# Tuning a minibinder against a VOC domain protein

The target is a VOC domain-containing protein from Pseudomonadota.

Target sequence: MPILGFAHYNFRASRPMLDTLRDFYIEVVGLRLGPRPPFQSFGYWLYIGERDVLHLSEARPDEVRPAQVINTFDHAAFACSDLSAFEARLNEFKIRYRRGHVPLTGQQQLFFSDPAGNGVELNFAEKDVS

Starting binder sequence: MSELERELEARLRGREPFFAAVEEGFSEEFVDAFAAFLRERGFSREEALDAIVDLIERGFRPGLSSRRERARWTTLSFFAYRAVRRLEQ

Computed backbone of the complex, before any changes:
């Protein structure tokens, strides 16, 4: 099979927003800052265990980025445990979120937005709610 | 509380317009400066958080449905939390 799995996704932003996103994903979502190869560009790699699942790259000064974008991408989802602990953390940060659930399979979901407007889903299998 | 709100706006004015800073995010230096301001004026953690949240809520229209509005809410809430946390250090 030519595809071996999902590797990572990437955000591009100015340095101030990049630093804000780094801290948001560490403090709120629970990712960990880790090693990044010595690229010419500036950025961060964020990890879950040994996997660099989210890359943050500094946008060039001359890079044109639309102020308002209509696109098909909506959110990324993370598998999580301990729903109530995450709700307490979101409430402590005063982050507005919406609860959801997946019919039949019973996953519980929390939906919110990161500082750049990207959707985030925290997904809890029934065995992982506690 | 209105006095605190005026102080916050005046303190932030020297960096960038408040809303522009929200859309661009906040640097560590900006958060440090804001925390130092709060500490210098003797605001309690609760006072500062309440005032910042109240200021944010006054600045947004009802129904935070747009992606931009949700991002601004998240950014301000996260900024406020980070700044207030530094009052404990």
């Amino acid at each position: 099979m030519p595809i071996l799995g999902f590797a990572h996704y990437n955000f591009r932003a100015s340095r101030p927003m990049l630093d804000t996103l780094r801290d948001f994903y560490i403090e709120v979502v629970g990712l960990r800052l880790g090693p990044r190869p010595p690229f010419q560009s500036f950025g961060y790699w964020l990890y879950i265990g040994e996997r660099d699942v989210l890359h943050l790259s500094e946008a060039r000064p001359d890079e044109v980025r639309p102020a308002q974008v209509i696109n098909t991408f909506d959110h990324a989802a993370f598998a999580c445990s301990d729903l109530s602990a995450f709700e307490a953390r979101l409430n402590e940060f005063k982050i507005r979120y919406r609860r959801g659930h997946v019919p039949l399979t019973g996953q519980q979901q929390l939906f919110f937005s990161d500082p750049a407007g990207n959707g985030v889903e925290l997904n809890f299998a029934e065995k992982d709610v506690s | 509380m209105s006095e605190l709100e005026r102080e916050l706006e005046a303190r932030l004015r020297g960096r960038e317009p408040f809303f522009a800073a929200v859309e661009e995010g906040f640097s560590e230096e900006f958060v440090d400066a804001f925390a130092a301001f709060l500490r210098e004026r003797g605001f309690s953690r609760e006072e500062a958080l309440d005032a910042i949240v109240d200021l944010i809520e006054r600045g947004f229209r009802p129904g935070l449905s747009s992606r931009r509005e949700r991002a601004r809410w998240t950014t301000l809430s996260f900024f406020a939390y980070r700044a207030v946390r530094r009052l404990e250090q």

All structures and outcomes here are computed predictions, untested by experiment.

## Round 1

Q: What happens when the binder takes F26W in a loop and S77Y in helix 5?

A: Predicted binding is reduced. Originally, the backbone of binder Phe26 hydrogen-bonds to target Thr20, while binder Ser77 sits against target Lys94 and bonds to its backbone. The variant cannot be placed reliably. The larger rings may crowd these sites, but neither can be blamed individually.

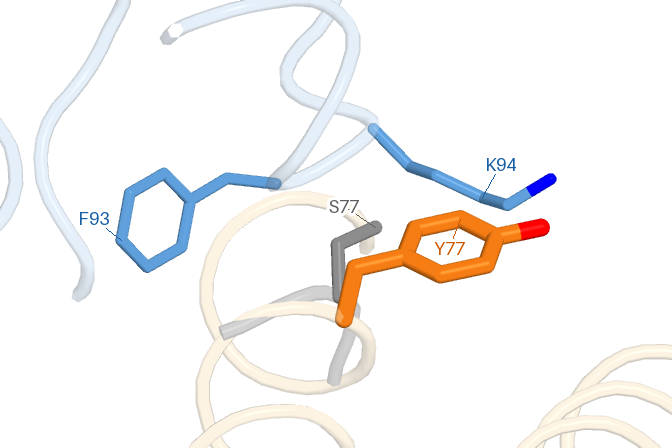
S77Y near target Phe93 and Lys94, with the old side chain gray, the new one orange and target residues blue. In every panel, a dashed line is a polar contact in that particular model; the discussion ignores those that don't recur across predictions.

## Round 2

Q: How does R67E, a charge reversal in helix 5, fare?

A: It is expected to hurt. Binder Arg67 rests on target Gly117 and hydrogen-bonds to its backbone. Glutamate cannot donate hydrogen bonds as arginine does, which may explain why the variant has no dependable binding position.

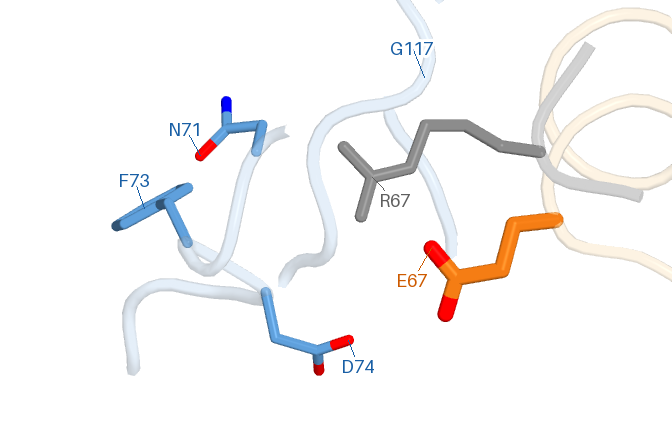
R67E with target Asn71, Phe73, Asp74 and Gly117.

## Round 3

Q: What about E28F in helix 3 with F78Y in helix 5?

A: The modelled interaction gets much weaker, and its geometry becomes uncertain. E28F removes a negative charge near target Asp23, which could ease repulsion. However, binder Phe78 nestles among target Asp23, Phe24, Glu27, Val28 and Phe93, where an added hydroxyl might be costly to bury. Either substitution could be responsible.

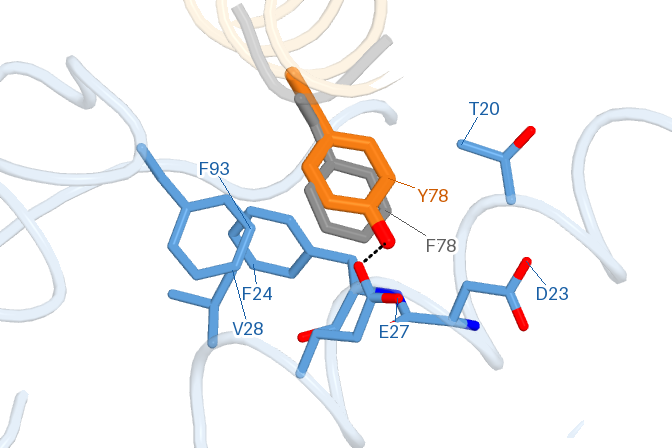
F78Y among target Thr20, Asp23, Phe24, Glu27, Val28 and Phe93.

## Round 4

Q: What comes of pairing the loop substitution E24V with F78R?

A: The pair is predicted to be strongly deleterious. Binder Glu24 originally hydrogen-bonds to target Ser14 and, backbone to backbone, to Met17. Valine lacks its polar side chain, while arginine brings charge to Phe78's largely hydrophobic site. Both are plausible costs, though the new contacts cannot be trusted.

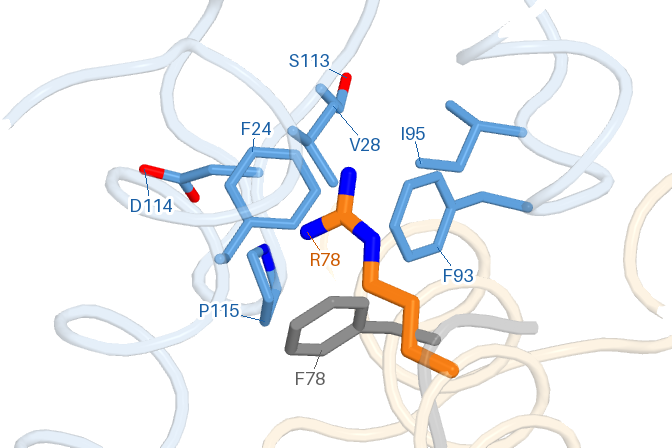
F78R, laid onto the earlier design's pose, with target residues including Phe24, Val28, Phe93 and Pro115.

## Round 5

Q: What does W73Y do in helix 5?

A: It is predicted to improve binding greatly, and this design becomes the current lead. Binder Tyr73 lies against target Arg96, as tryptophan did; aromatic rings suit arginine's flat, charged tip. Elsewhere, binder Arg82 gains a salt bridge to target Glu27. Perhaps the smaller ring lets the helix settle more favorably.

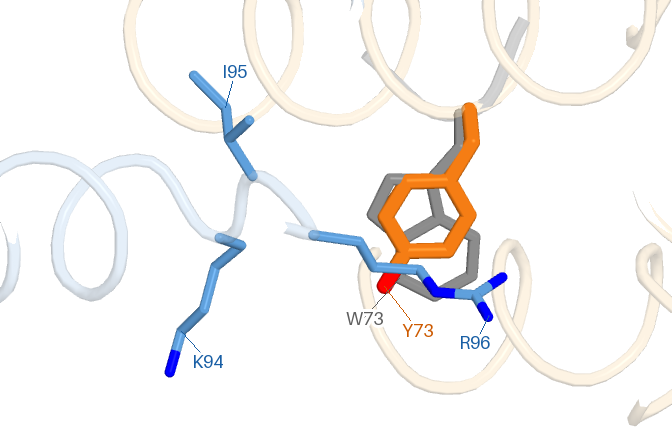
W73Y beside target Lys94, Ile95 and Arg96.

## Round 6

Q: How does the current lead respond to E28D, Y73W and Y81T?

A: Its modelled interaction gets weaker. Binder Asp28 stays near the like-charged target Asp23, and Trp73 still meets target Arg96. In helix 5, Thr81 gives up tyrosine's contact with target Glu92 but touches Phe93 and hydrogen-bonds to its backbone. Binder Glu24 and Arg85 gain contacts with target Ser14 and Phe93, respectively. Undoing W73Y is a likely cause of the loss, though it is not isolated here.

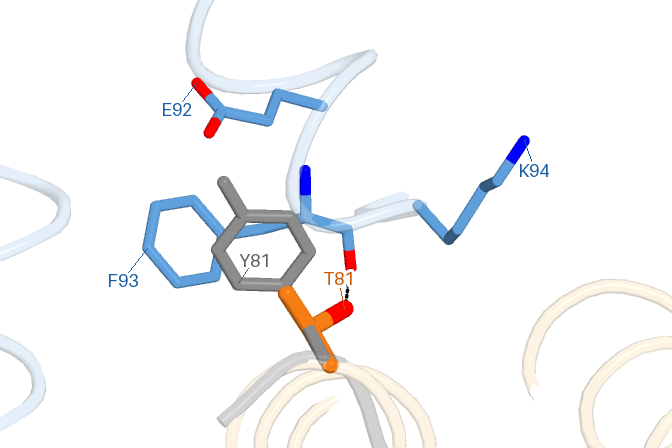
Y81T beside target Glu92, Phe93 and Lys94.

## Round 7

Q: What follows from E24A alone?

A: Predicted binding falls sharply. In the current lead, binder Glu24 shares a backbone hydrogen bond with target Met17; Ala24 loses it and only grazes target Pro16. Alanine has the same backbone groups, so the glutamate side chain may help position the loop.

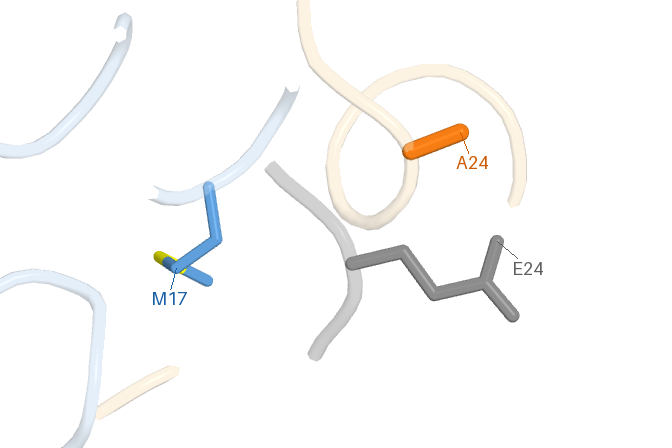
E24A with target Met17.

## Round 8

Q: Next along the loop, what is the effect of G25P?

A: It is expected to hurt considerably. Binder Gly25 skims target Pro16, Met17 and Thr20. Proline presses more closely on the latter two, but binder Phe26 loses its backbone bond to target Thr20, and binder Arg82 no longer rests against target Asp23. Proline's rigid ring probably distorts the loop.

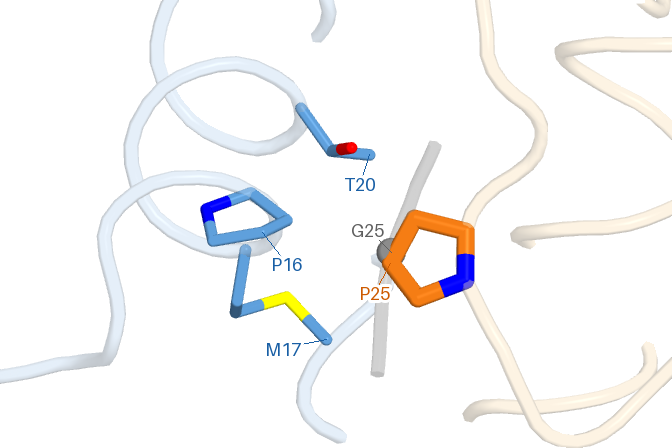
G25P near target Pro16, Met17 and Thr20.

## Round 9

Q: What do G25F, R67E and Y73E do together?

A: They are predicted to impair binding severely, leaving no reliable arrangement of the complex. The binder loses its flexible glycine, the arginine that bonds to target Gly117 and Asn118, and the ring against target Arg96. Glutamate could in principle pair with Arg96, but its own effect cannot be separated out.

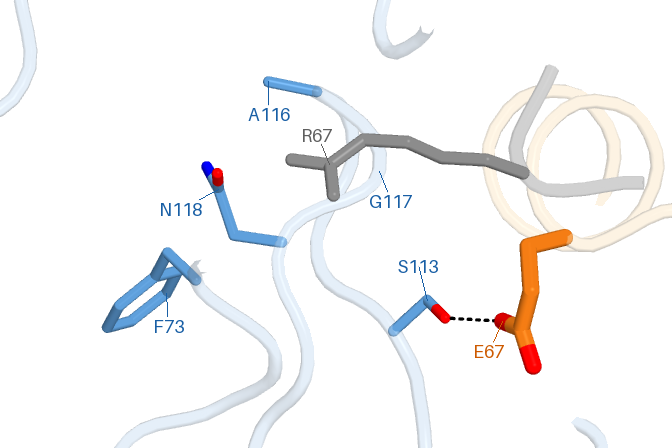
R67E with target Phe73, Ser113, Ala116, Gly117 and Asn118.

## Round 10

Q: How does V22Y in helix 2 turn out?

A: The modelled interaction becomes far weaker. Binder Val22 has no consistent target contact, and tyrosine merely brushes target Met17. Meanwhile, binder Arg82 loses its salt bridge to target Glu27. The bulky ring may disturb the binder's own packing; the local contacts explain little.

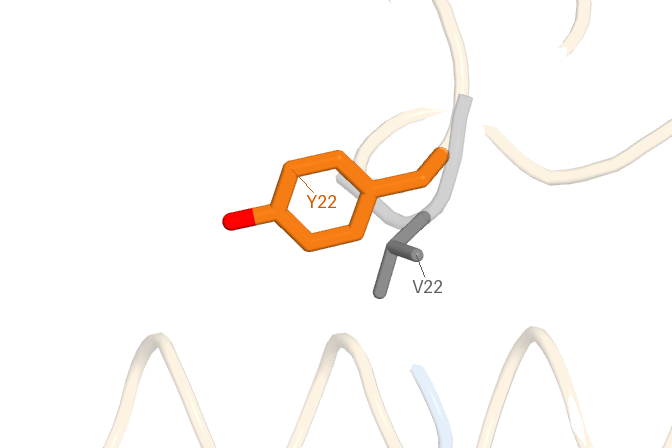
V22Y, with no target residue close enough to draw.

## Round 11

Q: What about E23W in helix 2, combined with R67V and Y73W?

A: Predicted binding is greatly reduced, and the binder's placement is unclear. Binder Glu23 only lightly touches target Met17 beforehand. Valine cannot reproduce Arg67's hydrogen bonds to target Gly117 and Asn118, and Y73W reverses an earlier gain, so several causes are possible.

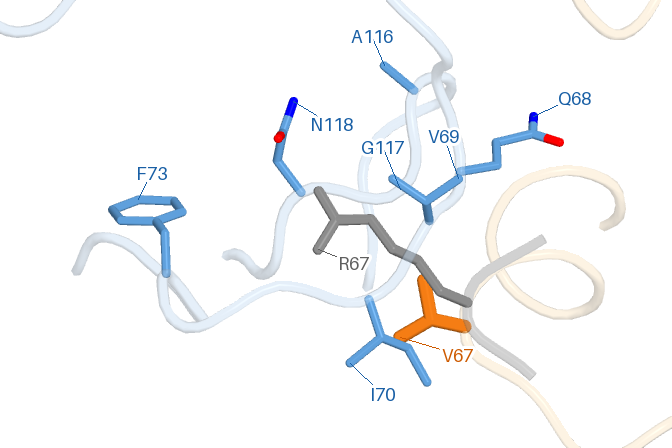
R67V with target residues including Ile70, Phe73, Gly117 and Asn118.

## Round 12

Q: What happens with F26Y and Y81V?

A: The pair is predicted to be beneficial, and both enter the current lead. Binder Tyr26 keeps the backbone bond to target Thr20 and now also lies against it. Binder Val81 gives up tyrosine's bond to target Glu92 and fits against Phe93 and Lys94, perhaps making room for binder Arg85, which now reaches target Phe93. Binder Arg67 trades its bond to target Asn118 for one to the backbone of target Phe73. Neither substitution can be credited alone.

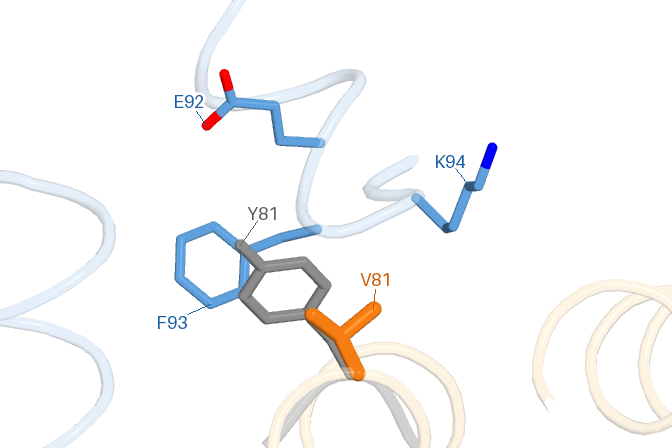
Y81V beside target Glu92, Phe93 and Lys94.

## Round 13

Q: How do E23K, A71L and S77E fare?

A: They are expected to hurt badly, and the new contacts are uncertain. In helix 5, binder Ala71 skims the target from Ser113 to Gly117, while binder Ser77 bonds to the backbone of target Lys94. Larger side chains may not fit either spot. E23K, at the fringe near target Met17, could also contribute.

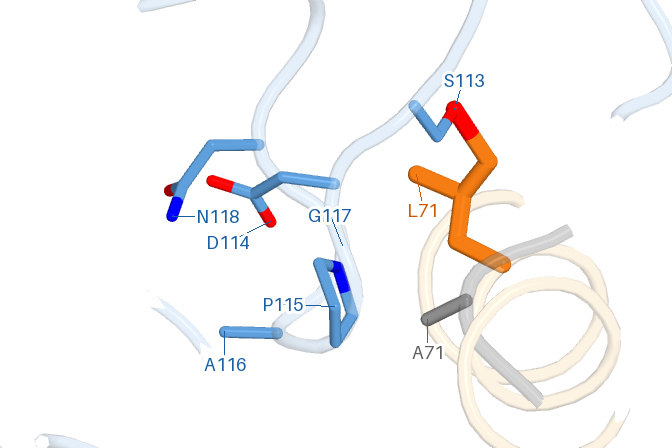
A71L beside target Ser113 through Asn118.

## Round 14

Q: And if E23K comes with G25N and R67Y?

A: This set is predicted to be highly deleterious. Binder positions 23 and 25 lose their light target contacts, and Tyr26 loses its backbone bond to target Thr20, although binder Phe79 now meets that residue. Binder Tyr67 still covers target Gly117 but lacks arginine's bond to target Phe73. As with G25P, replacing glycine may displace the loop.

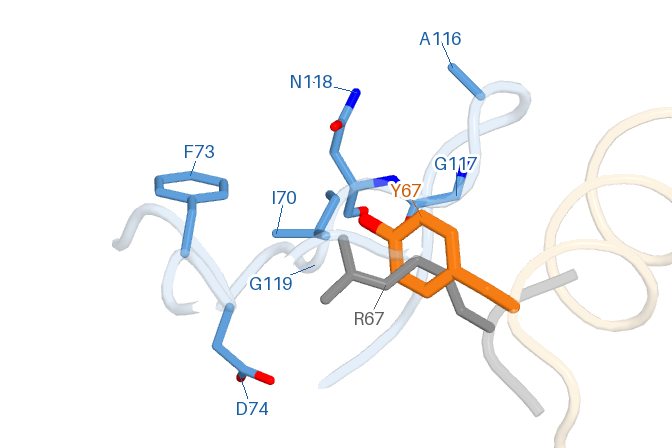
R67Y with target residues including Phe73, Asp74 and Gly117.

## Round 15

Q: What results from E28D with R70E and V84T, both in helix 5?

A: Predicted binding is improved, and all three join the current lead. Binder Asp28 forms a salt bridge with target Arg22 while remaining near Asp23. Binder position 70 still just grazes target Ser113, and position 84 still has no lasting contact. Binder Arg67 shifts its hydrogen bond from the backbone of target Phe73 to that of Asp74, and binder Ser77 gains one to the backbone of target Phe93, while binder Leu49 leaves target Lys94. The salt bridge is an appealing explanation, but E28D is never tested alone and makes no such bridge in round 6.

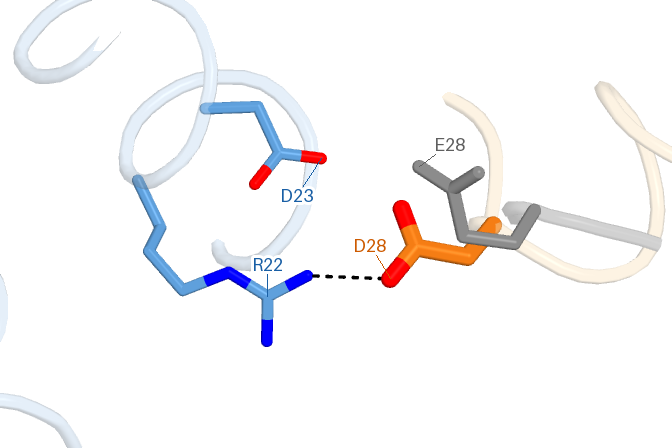
E28D with target Arg22 and Asp23.

## Round 16

Q: What do the loop substitution L64Y and E70L change?

A: Together they are predicted to be neutral, so the current lead stays. Binder Leu64 touches target Arg96; Tyr64 lets go, while Leu70 takes up contact with that arginine. The loss and gain may cancel.

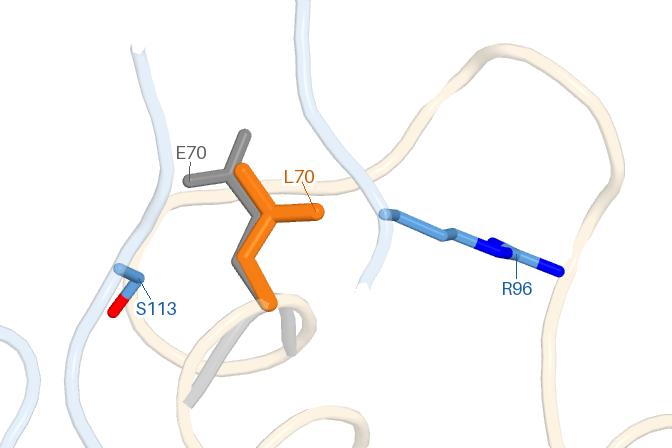
E70L with target Arg96 and Ser113.

## Round 17

Q: What is the effect of V53I in helix 4?

A: Predicted binding is essentially unchanged, and the substitution is not kept. Isoleucine's extra carbon turns a glancing touch on target Lys94 into closer packing, which apparently adds little.

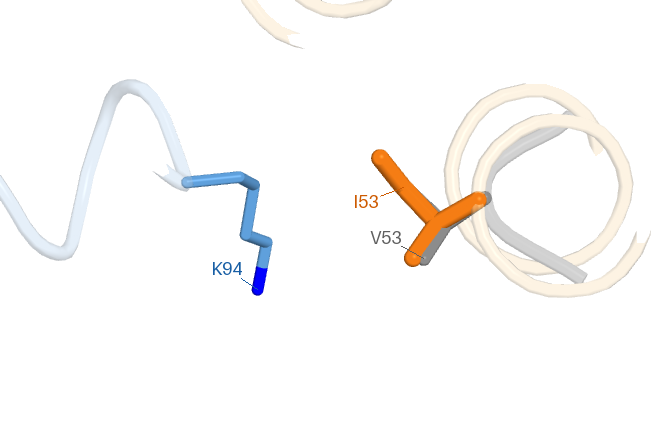
V53I beside target Lys94.

## What the predictions favor

The best design is the lead from round 15, carrying F26Y, E28D, R70E, W73Y, Y81V and V84T. Its predicted binding is far better than the starting design's, with a confidently modelled interface.

Final sequence: MSELERELEARLRGREPFFAAVEEGYSDEFVDAFAAFLRERGFSREEALDAIVDLIERGFRPGLSSRREEARYTTLSFFAVRATRRLEQ

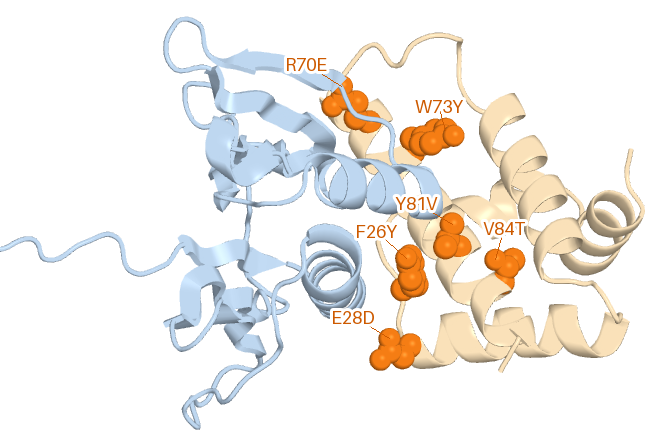
The final complex, with the target pale blue, the binder pale orange and side chains that differ from the start as orange spheres.

Binder helix 5 carries most of the interface. The predictions favor keeping hydrophobic Phe78 against target Phe24, Val28 and Phe93, with small polar Thr74, Thr75 and Ser77 bonding to the target backbone. Tyrosine over tryptophan at binder position 73, facing target Arg96, is the clearest single gain. Compact Val81 suits target Phe93, at least alongside Tyr26.

Complementary charges surround this core. Binder Arg67 pairs with target Asp74, Arg82 with target Asp23 and Glu27, and Arg85 with target Glu92. The binder's acidic Asp28 and Glu57 meet target Arg22 and Arg96, respectively. In the binder loop, the models favor Glu24, flexible Gly25 and an aromatic residue at 26 whose backbone reaches target Thr20.

The predictions argue most directly against alanine at binder position 24, proline at 25, tyrosine at 22 and glutamate at 67. Enlarging Ala71 or Ser77 and replacing Phe78 also look risky, although that evidence comes only from combined substitutions.